Researcher: The surface this nanobody covers is a patch of strands and neighbouring loops on an NFACT RNA-binding domain-containing protein from a viral metagenome.

The target sequence: MPRIIQKYIDSLKVEIEYHVGQNAKDNIDILHTSRDNDIWFHIDGEASCHVIAKTNDIVTSNKKQLGHIVSQGAVLCKQFSKFKSAKDVPIVYTKVCNVTPTEKVGQVIATNTKIITI

The starting nanobody: QVQLQESGGGLVQAGESLRLSCAASGGTESIYAMGWFRQAPGKEREFVASIRVSDGKTYAMDFVKGRFTISRDNSKNTLYLQMNSLKPEDTAVYYCAAALGYGDVKSPEDYAYWGQGTQVTVSS

The predicted pose of the binder on its target:
């Protein structure tokens, strides 16, 4: 079962729901239940849980609001990984519409990606 | 869909060098990472080195540090492994592999495409 975590984003005055996969099946399931403008997160180059920010219907008015959503998703991705105590962990993110499963269970191809380091 | 073809293996004396090549074709624009793995008789396949295609970041095992260099020619979709100061314990079949998706670039399980392997034999 994936983790479902609510985070309050002060700049938006709303709670954002994040889904965190706990295994390869969860990582697929949270992708299948996500929507095109939800945001996907993964550690770059490492084994990683997948994180989905349920933001499809969330309107951001500036890059600061989006940045807070992304920072929280990256923190969760790192927190639930074997790199929770490491420095300078690269977290890749993109919209779910840019994410496609491969033939290997739990693995995805992602395009139009960005990286946040935490 | 991705096809990998290794070359450059052979028999050499300890202390000599070899350069392995791996030509990639078919769907190569989607490759996330490429790597070299090796398998000696009676042993598990082990990670040697890999390169992330997007930025050229490399990863290598300590046992080859300073002796082996991985590189990639983006224009030819060719992966190289320069192997210097070869030792008898480097004797193995060397495999080229490619991953299309995000994962652990050191784990063979995250690579979907594999070459046939090329034998490297280092005599003492």

Numbering runs sequentially along each chain, with no antibody scheme. How do the two meet?

Modeller: The binder's CDR3 lies across the target's W40, H42 and V92 and reaches loops carrying its acidic D44 and E46 and its basic K104. CDR1 and CDR2 meet the target around D44. Every structure and outcome here comes from prediction rather than measurement. Each variant is built on the incumbent, the best design so far, and compared with it.

Researcher: Take R52F/D104Y. The binder's R52, in CDR2, forms a salt bridge with target D44, while its D104, in CDR3, rests against target E46 and A47, close to E46's like charge.

Modeller: That is a large predicted loss, with no reliable placement of the binder. Two aromatic rings may be hard to fit beside these acidic loop residues, but their effects can't be separated.

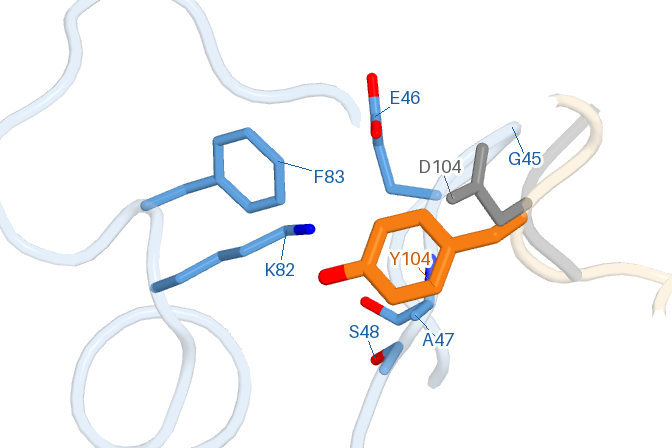
D104Y laid onto the earlier design's pose near target E46 and A47, with the old side chain gray, the new one orange and target residues blue. Here and below, any dashes link polar atoms that lie close in one sampled model; some don't hold up in repeat predictions, and the text doesn't count them.

Researcher: What about Y102T/V105M in CDR3? Binder Y102 packs against target W40, H42, V92 and A110, with a backbone hydrogen bond to V108. Binder V105 touches target G45 and bonds to it backbone to backbone.

Modeller: The predicted loss is large, and the pose becomes uncertain. Threonine probably covers too little of the tyrosine's patch, though methionine could contribute.

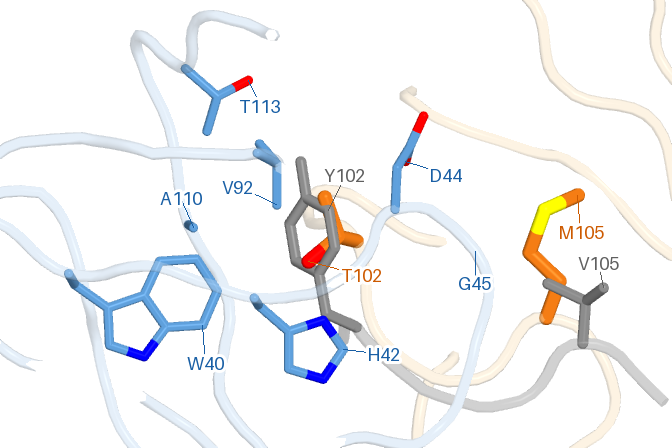
Y102T/V105M with target W40, H42, G45 and V92.

Researcher: And G103D alone? This CDR3 glycine shares a backbone hydrogen bond with target E46.

Modeller: It brings a large predicted loss and no trustworthy complex. In this design, the loop may struggle to accommodate a side chain there, or another acid near target E46.

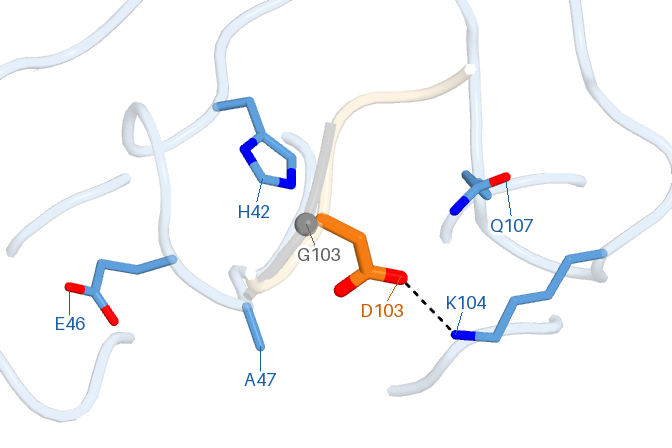
G103D with target E46, K104 and Q107.

Researcher: How does A99L/K106R fare? Neither CDR3 residue has a steady contact with the target.

Modeller: A predicted gain makes it the incumbent. Binder R106 forms a salt bridge with target E46, and L99 grazes target Q107. Elsewhere, binder A112 now rests on target K104 and binder Y113 hydrogen-bonds to target E103, while binder D110 loses its salt bridge to K104. Arginine's broad, charged tip plausibly reaches the glutamate better than lysine does, but either substitution could be responsible.

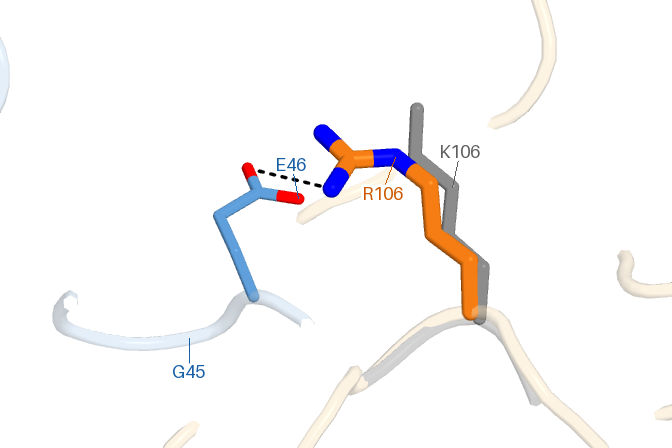
K106R with target G45 and E46.

Researcher: Consider Y59N/Y102A. Binder Y59, in CDR2, only brushes target G45, and Y102 covers the target's W40 patch.

Modeller: Here the predicted loss is large, with no dependable pose. Alanine removes the whole ring that covered the patch, a likelier cause than the change at the peripheral Y59.

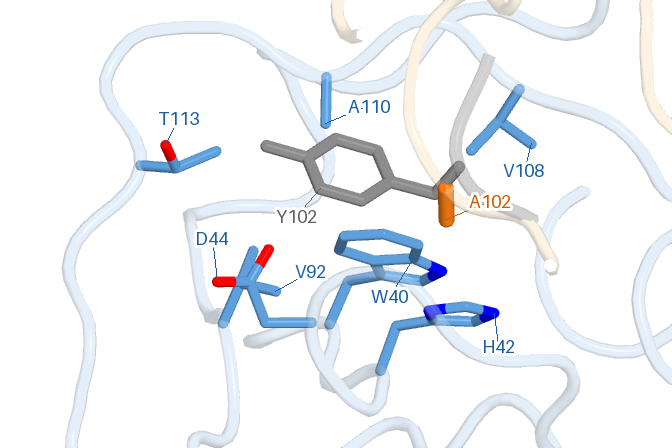
Y102A with target W40, H42, V92 and A110.

Researcher: What does G101I do? The backbone of this CDR3 glycine hydrogen-bonds to target Q107.

Modeller: On its own it causes a large predicted loss, leaving the binder's position unresolved. Glycine allows close approach and unusual backbone angles, and a branched side chain may prevent both.

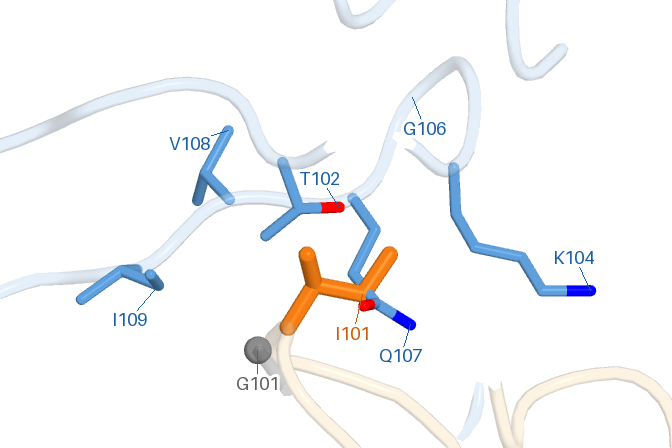
G101I laid onto the earlier design's pose, near target Q107, V108 and I109.

Researcher: Then G101T/Y113Q? Besides that glycine's bond to target Q107, it involves binder Y113, at the end of CDR3, which lies against target E103 and hydrogen-bonds to it.

Modeller: The pair gives a large predicted loss and no convincing complex. Threonine branches next to the backbone as isoleucine does, so it may meet the same difficulty. The part played by Y113Q is unknown.

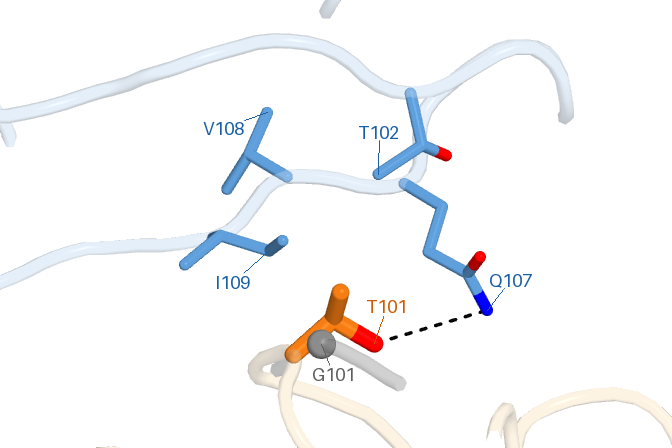
G101T with target T102, Q107, V108 and I109.

Researcher: How about Y102K/E109D? Binder Y102 sits on the W40 patch, and the backbone of binder E109, also in CDR3, hydrogen-bonds to target K104.

Modeller: Expect a large predicted loss, with no settled pose. Lysine would bring a charge onto a mostly nonpolar surface, which seems more disruptive than shortening an acid whose bond uses its backbone.

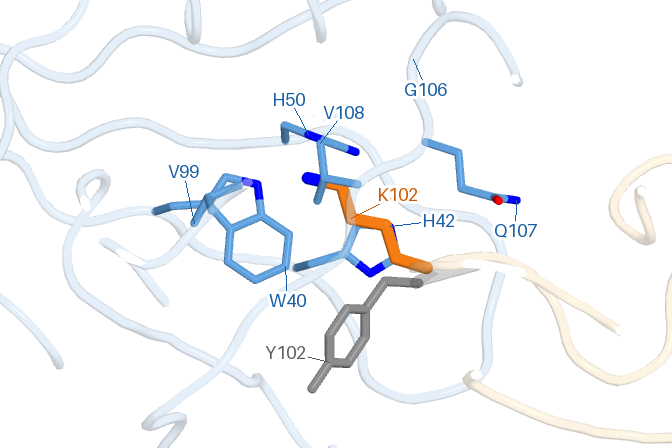
Y102K laid onto the earlier design's pose, near target W40, H42 and V108.

Researcher: Take R52E/G103L. Binder R52 pairs with target D44, and binder G103 has its backbone bond to target E46.

Modeller: This comes out as a large predicted loss, without a credible placement. Glutamate would face the target's aspartate with a like charge, and leucine might crowd the CDR3 loop. Either could be enough.

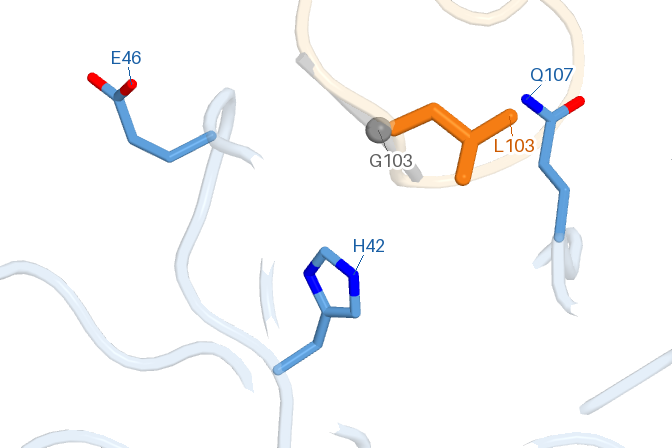
G103L laid onto the earlier design's pose, near target H42, E46 and Q107.

Researcher: What of Y59N/Y102I? As before, binder Y59 lightly touches target G45 and binder Y102 lies over W40 and its neighbours.

Modeller: The pose is again uncertain, and the predicted loss large. Isoleucine is hydrophobic, so that property alone may not suffice, and shape could matter too. Y59N accompanies both this and the alanine, however, so it can't be cleared.

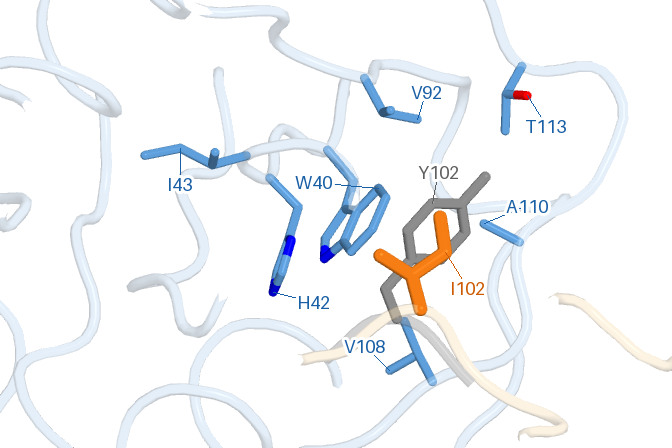
Y102I with target W40, H42, V92 and A110.

Researcher: And G103D/A112N? In CDR3, binder G103 bonds to the backbone of target E46, and binder A112 rests against target K104.

Modeller: The result is a predicted gain, and this becomes the incumbent. Binder D103 keeps the backbone bond, forms a salt bridge with target K104, and both touches and hydrogen-bonds to target Q107. Binder N112 also bonds to Q107, and binder D110 regains its bridge to K104. In exchange, binder G101, E109 and Y113 lose their hydrogen bonds.

G103D alone was a large predicted loss on the starting design, so context matters. N112 may help organize the polar contacts, or the inherited R106 may offset the added negative charge. No variant distinguishes these explanations.

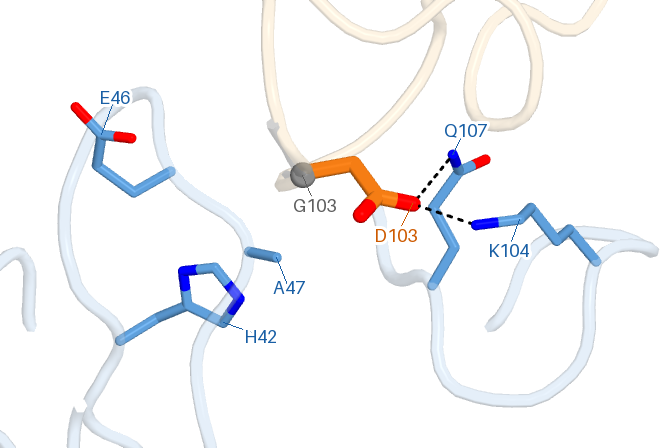
G103D with target E46, K104 and Q107.

Researcher: What happens with D104S? Binder D104 still lies against target E46 and A47, with the two acids close together.

Modeller: The prediction is essentially unchanged, so the incumbent stays. Serine touches the same two residues without the like charge. That suggests the repulsion costs little and the binder needs no acid here.

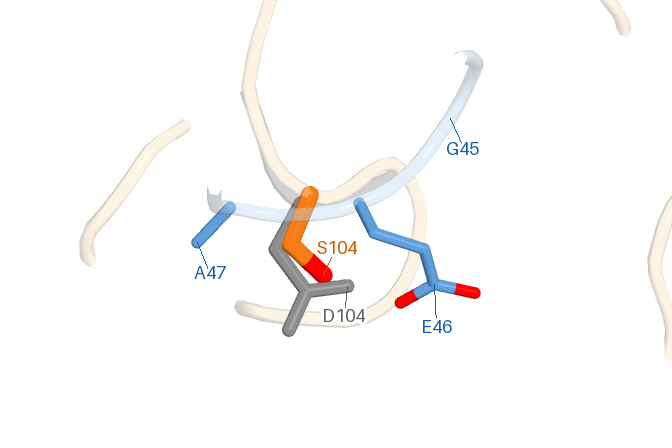
D104S with target G45, E46 and A47.

Researcher: Consider Y32L/Y102K. Binder Y32, in CDR1, hydrogen-bonds to target D44 and the backbone of G45, and also leans on G45. Binder Y102 occupies the W40 patch.

Modeller: A large predicted loss follows, with no reliable pose. Leucine has no hydroxyl for those bonds, but Y102K already featured in a large predicted loss, so this says little about Y32 itself.

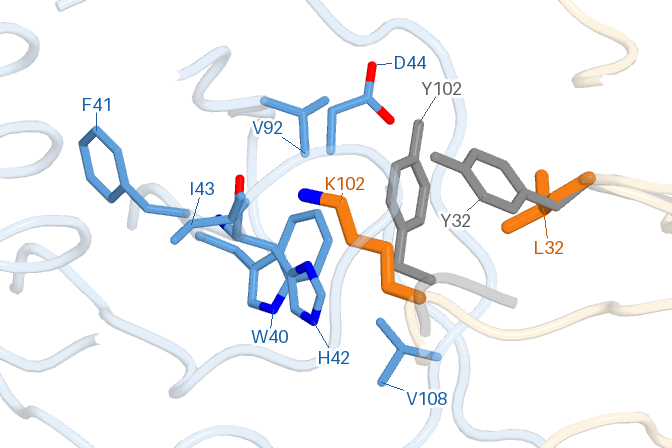
Y102K/Y32L laid onto the earlier design's pose, near target W40, H42, D44 and V92.

Researcher: How does R52Y/G101Y do? Binder R52 bridges to target D44, while binder G101 now just skims target Q107, V108 and I109.

Modeller: It registers a large predicted loss, and the complex is poorly defined. Every replacement of G101 so far fits the idea that there is little room there, though the ring at binder position 52 may also interfere.

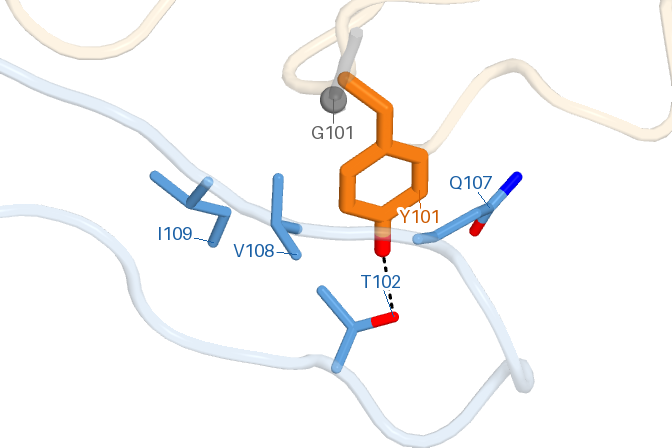
G101Y with target T102, Q107, V108 and I109.

Researcher: What about S30G/Y102L? Binder S30, in CDR1, has slight contact with target I109, and binder Y102 has its usual patch and backbone bond.

Modeller: That is a predicted loss, though a milder one. Binder G30 makes no steady contact, while L102 still packs against target W40, H42, V92 and A110 and keeps the bond to V108. Leucine branches farther from the backbone than isoleucine or threonine, so it may mimic tyrosine better. The contacts don't explain the drop, which could reflect the missing ring or the added flexibility in CDR1.

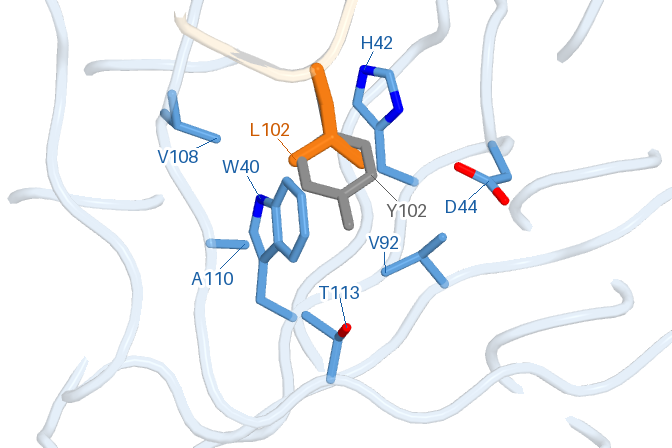
Y102L with target W40, H42, V92 and A110.

Researcher: Take L100T/V105S in CDR3. Binder L100 brushes target T102, Q107 and I109, and binder V105 lies on target G45, sharing a backbone bond.

Modeller: The model finds no dependable pose, and the predicted loss is large. Both substitutions make a hydrophobic residue smaller and polar, perhaps loosening the loop. Serine could still form the backbone bond, so that contact doesn't explain it.

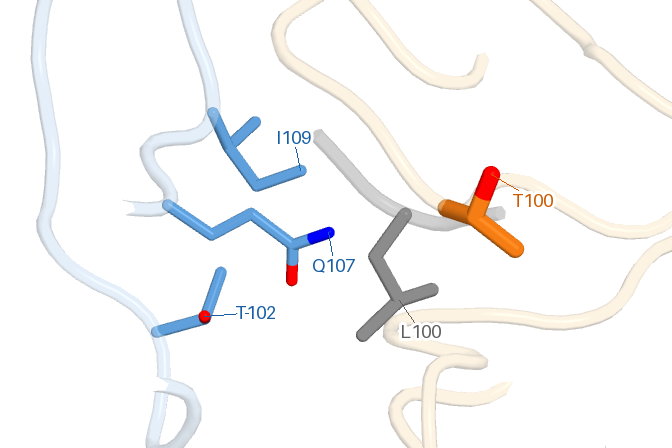
L100T with target T102, Q107 and I109.

Researcher: And R52L by itself? Binder R52 still has its salt bridge to target D44.

Modeller: It yields a predicted gain and takes over as incumbent. Binder L52 only grazes target D44, and binder D55 now sits near that like charge, so the contacts don't account for the gain. An exposed salt bridge may be worth little, and leucine might support the binder's loops better. The earlier substitutions here all had partners, so they never showed that arginine was needed.

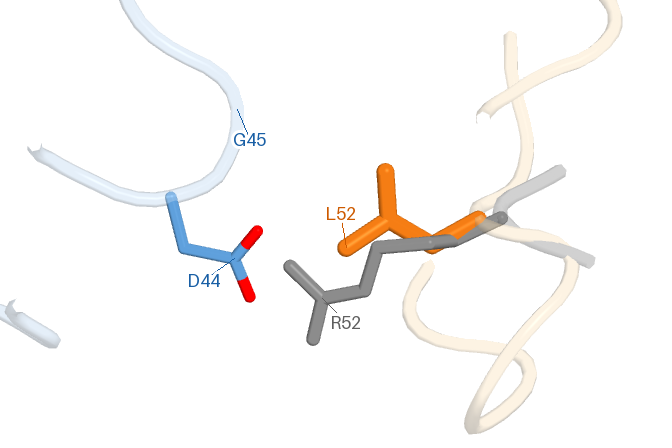
R52L with target D44 and G45.

Researcher: How about Y32R/D104Y? Binder Y32 hydrogen-bonds to target D44 and G45, and binder D104 touches target A47, close to E46.

Modeller: This is a large predicted loss, with no credible complex. Arginine might complement target D44 in charge yet miss the tyrosine's geometry. D104Y has also appeared in both of its variants with large predicted losses, whereas serine was neutral, so bulk there is a suspect too.

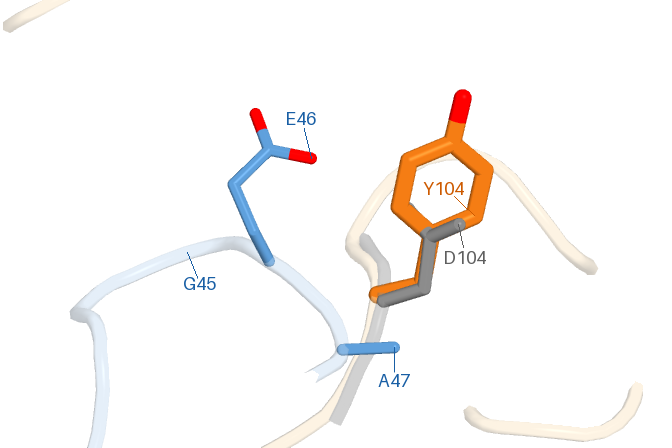
D104Y with target G45, E46 and A47.

Researcher: Which design is best overall?

Modeller: The one carrying R52L/A99L/G103D/K106R/A112N. It shows a large predicted gain over the start, and its modelled interface is confident.

Its sequence: QVQLQESGGGLVQAGESLRLSCAASGGTESIYAMGWFRQAPGKEREFVASILVSDGKTYAMDFVKGRFTISRDNSKNTLYLQMNSLKPEDTAVYYCAALLGYDDVRSPEDYNYWGQGTQVTVSS

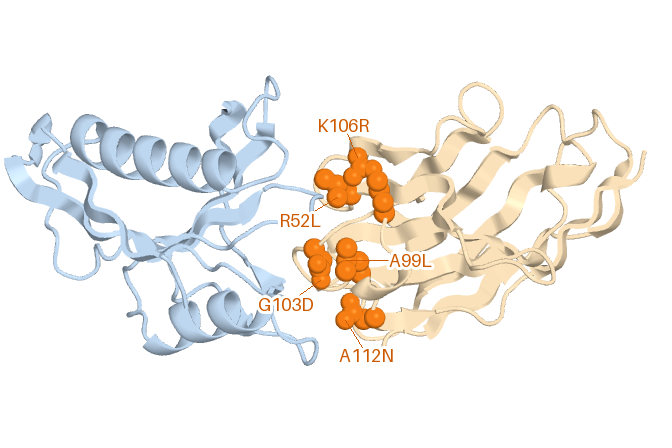
The whole final complex, with the target pale blue, the binder pale orange and the side chains that differ from the start as orange spheres.

Researcher: So what does this target want from a binder?

Modeller: The predictions favor tyrosine at binder position 102, covering target W40, H42, V92 and A110, with glycine before it at 101. Along the target's D44 to E46 loop, they favor keeping the binder's Y32 for hydrogen bonds and V105 for close packing, with R106 opposite E46, though none of these is tested alone. Around target K104 and Q107, they favor the binder's acidic D103 and D110 together with polar N112, bearing in mind that D103 depends on its context. Leucine is preferred to arginine at binder position 52, and a small residue, aspartate or serine, serves at 104.

They argue against a branched or bulky side chain at binder position 101 and, from paired substitutions only, against small, charged or beta-branched residues at 102 and tyrosine at 104.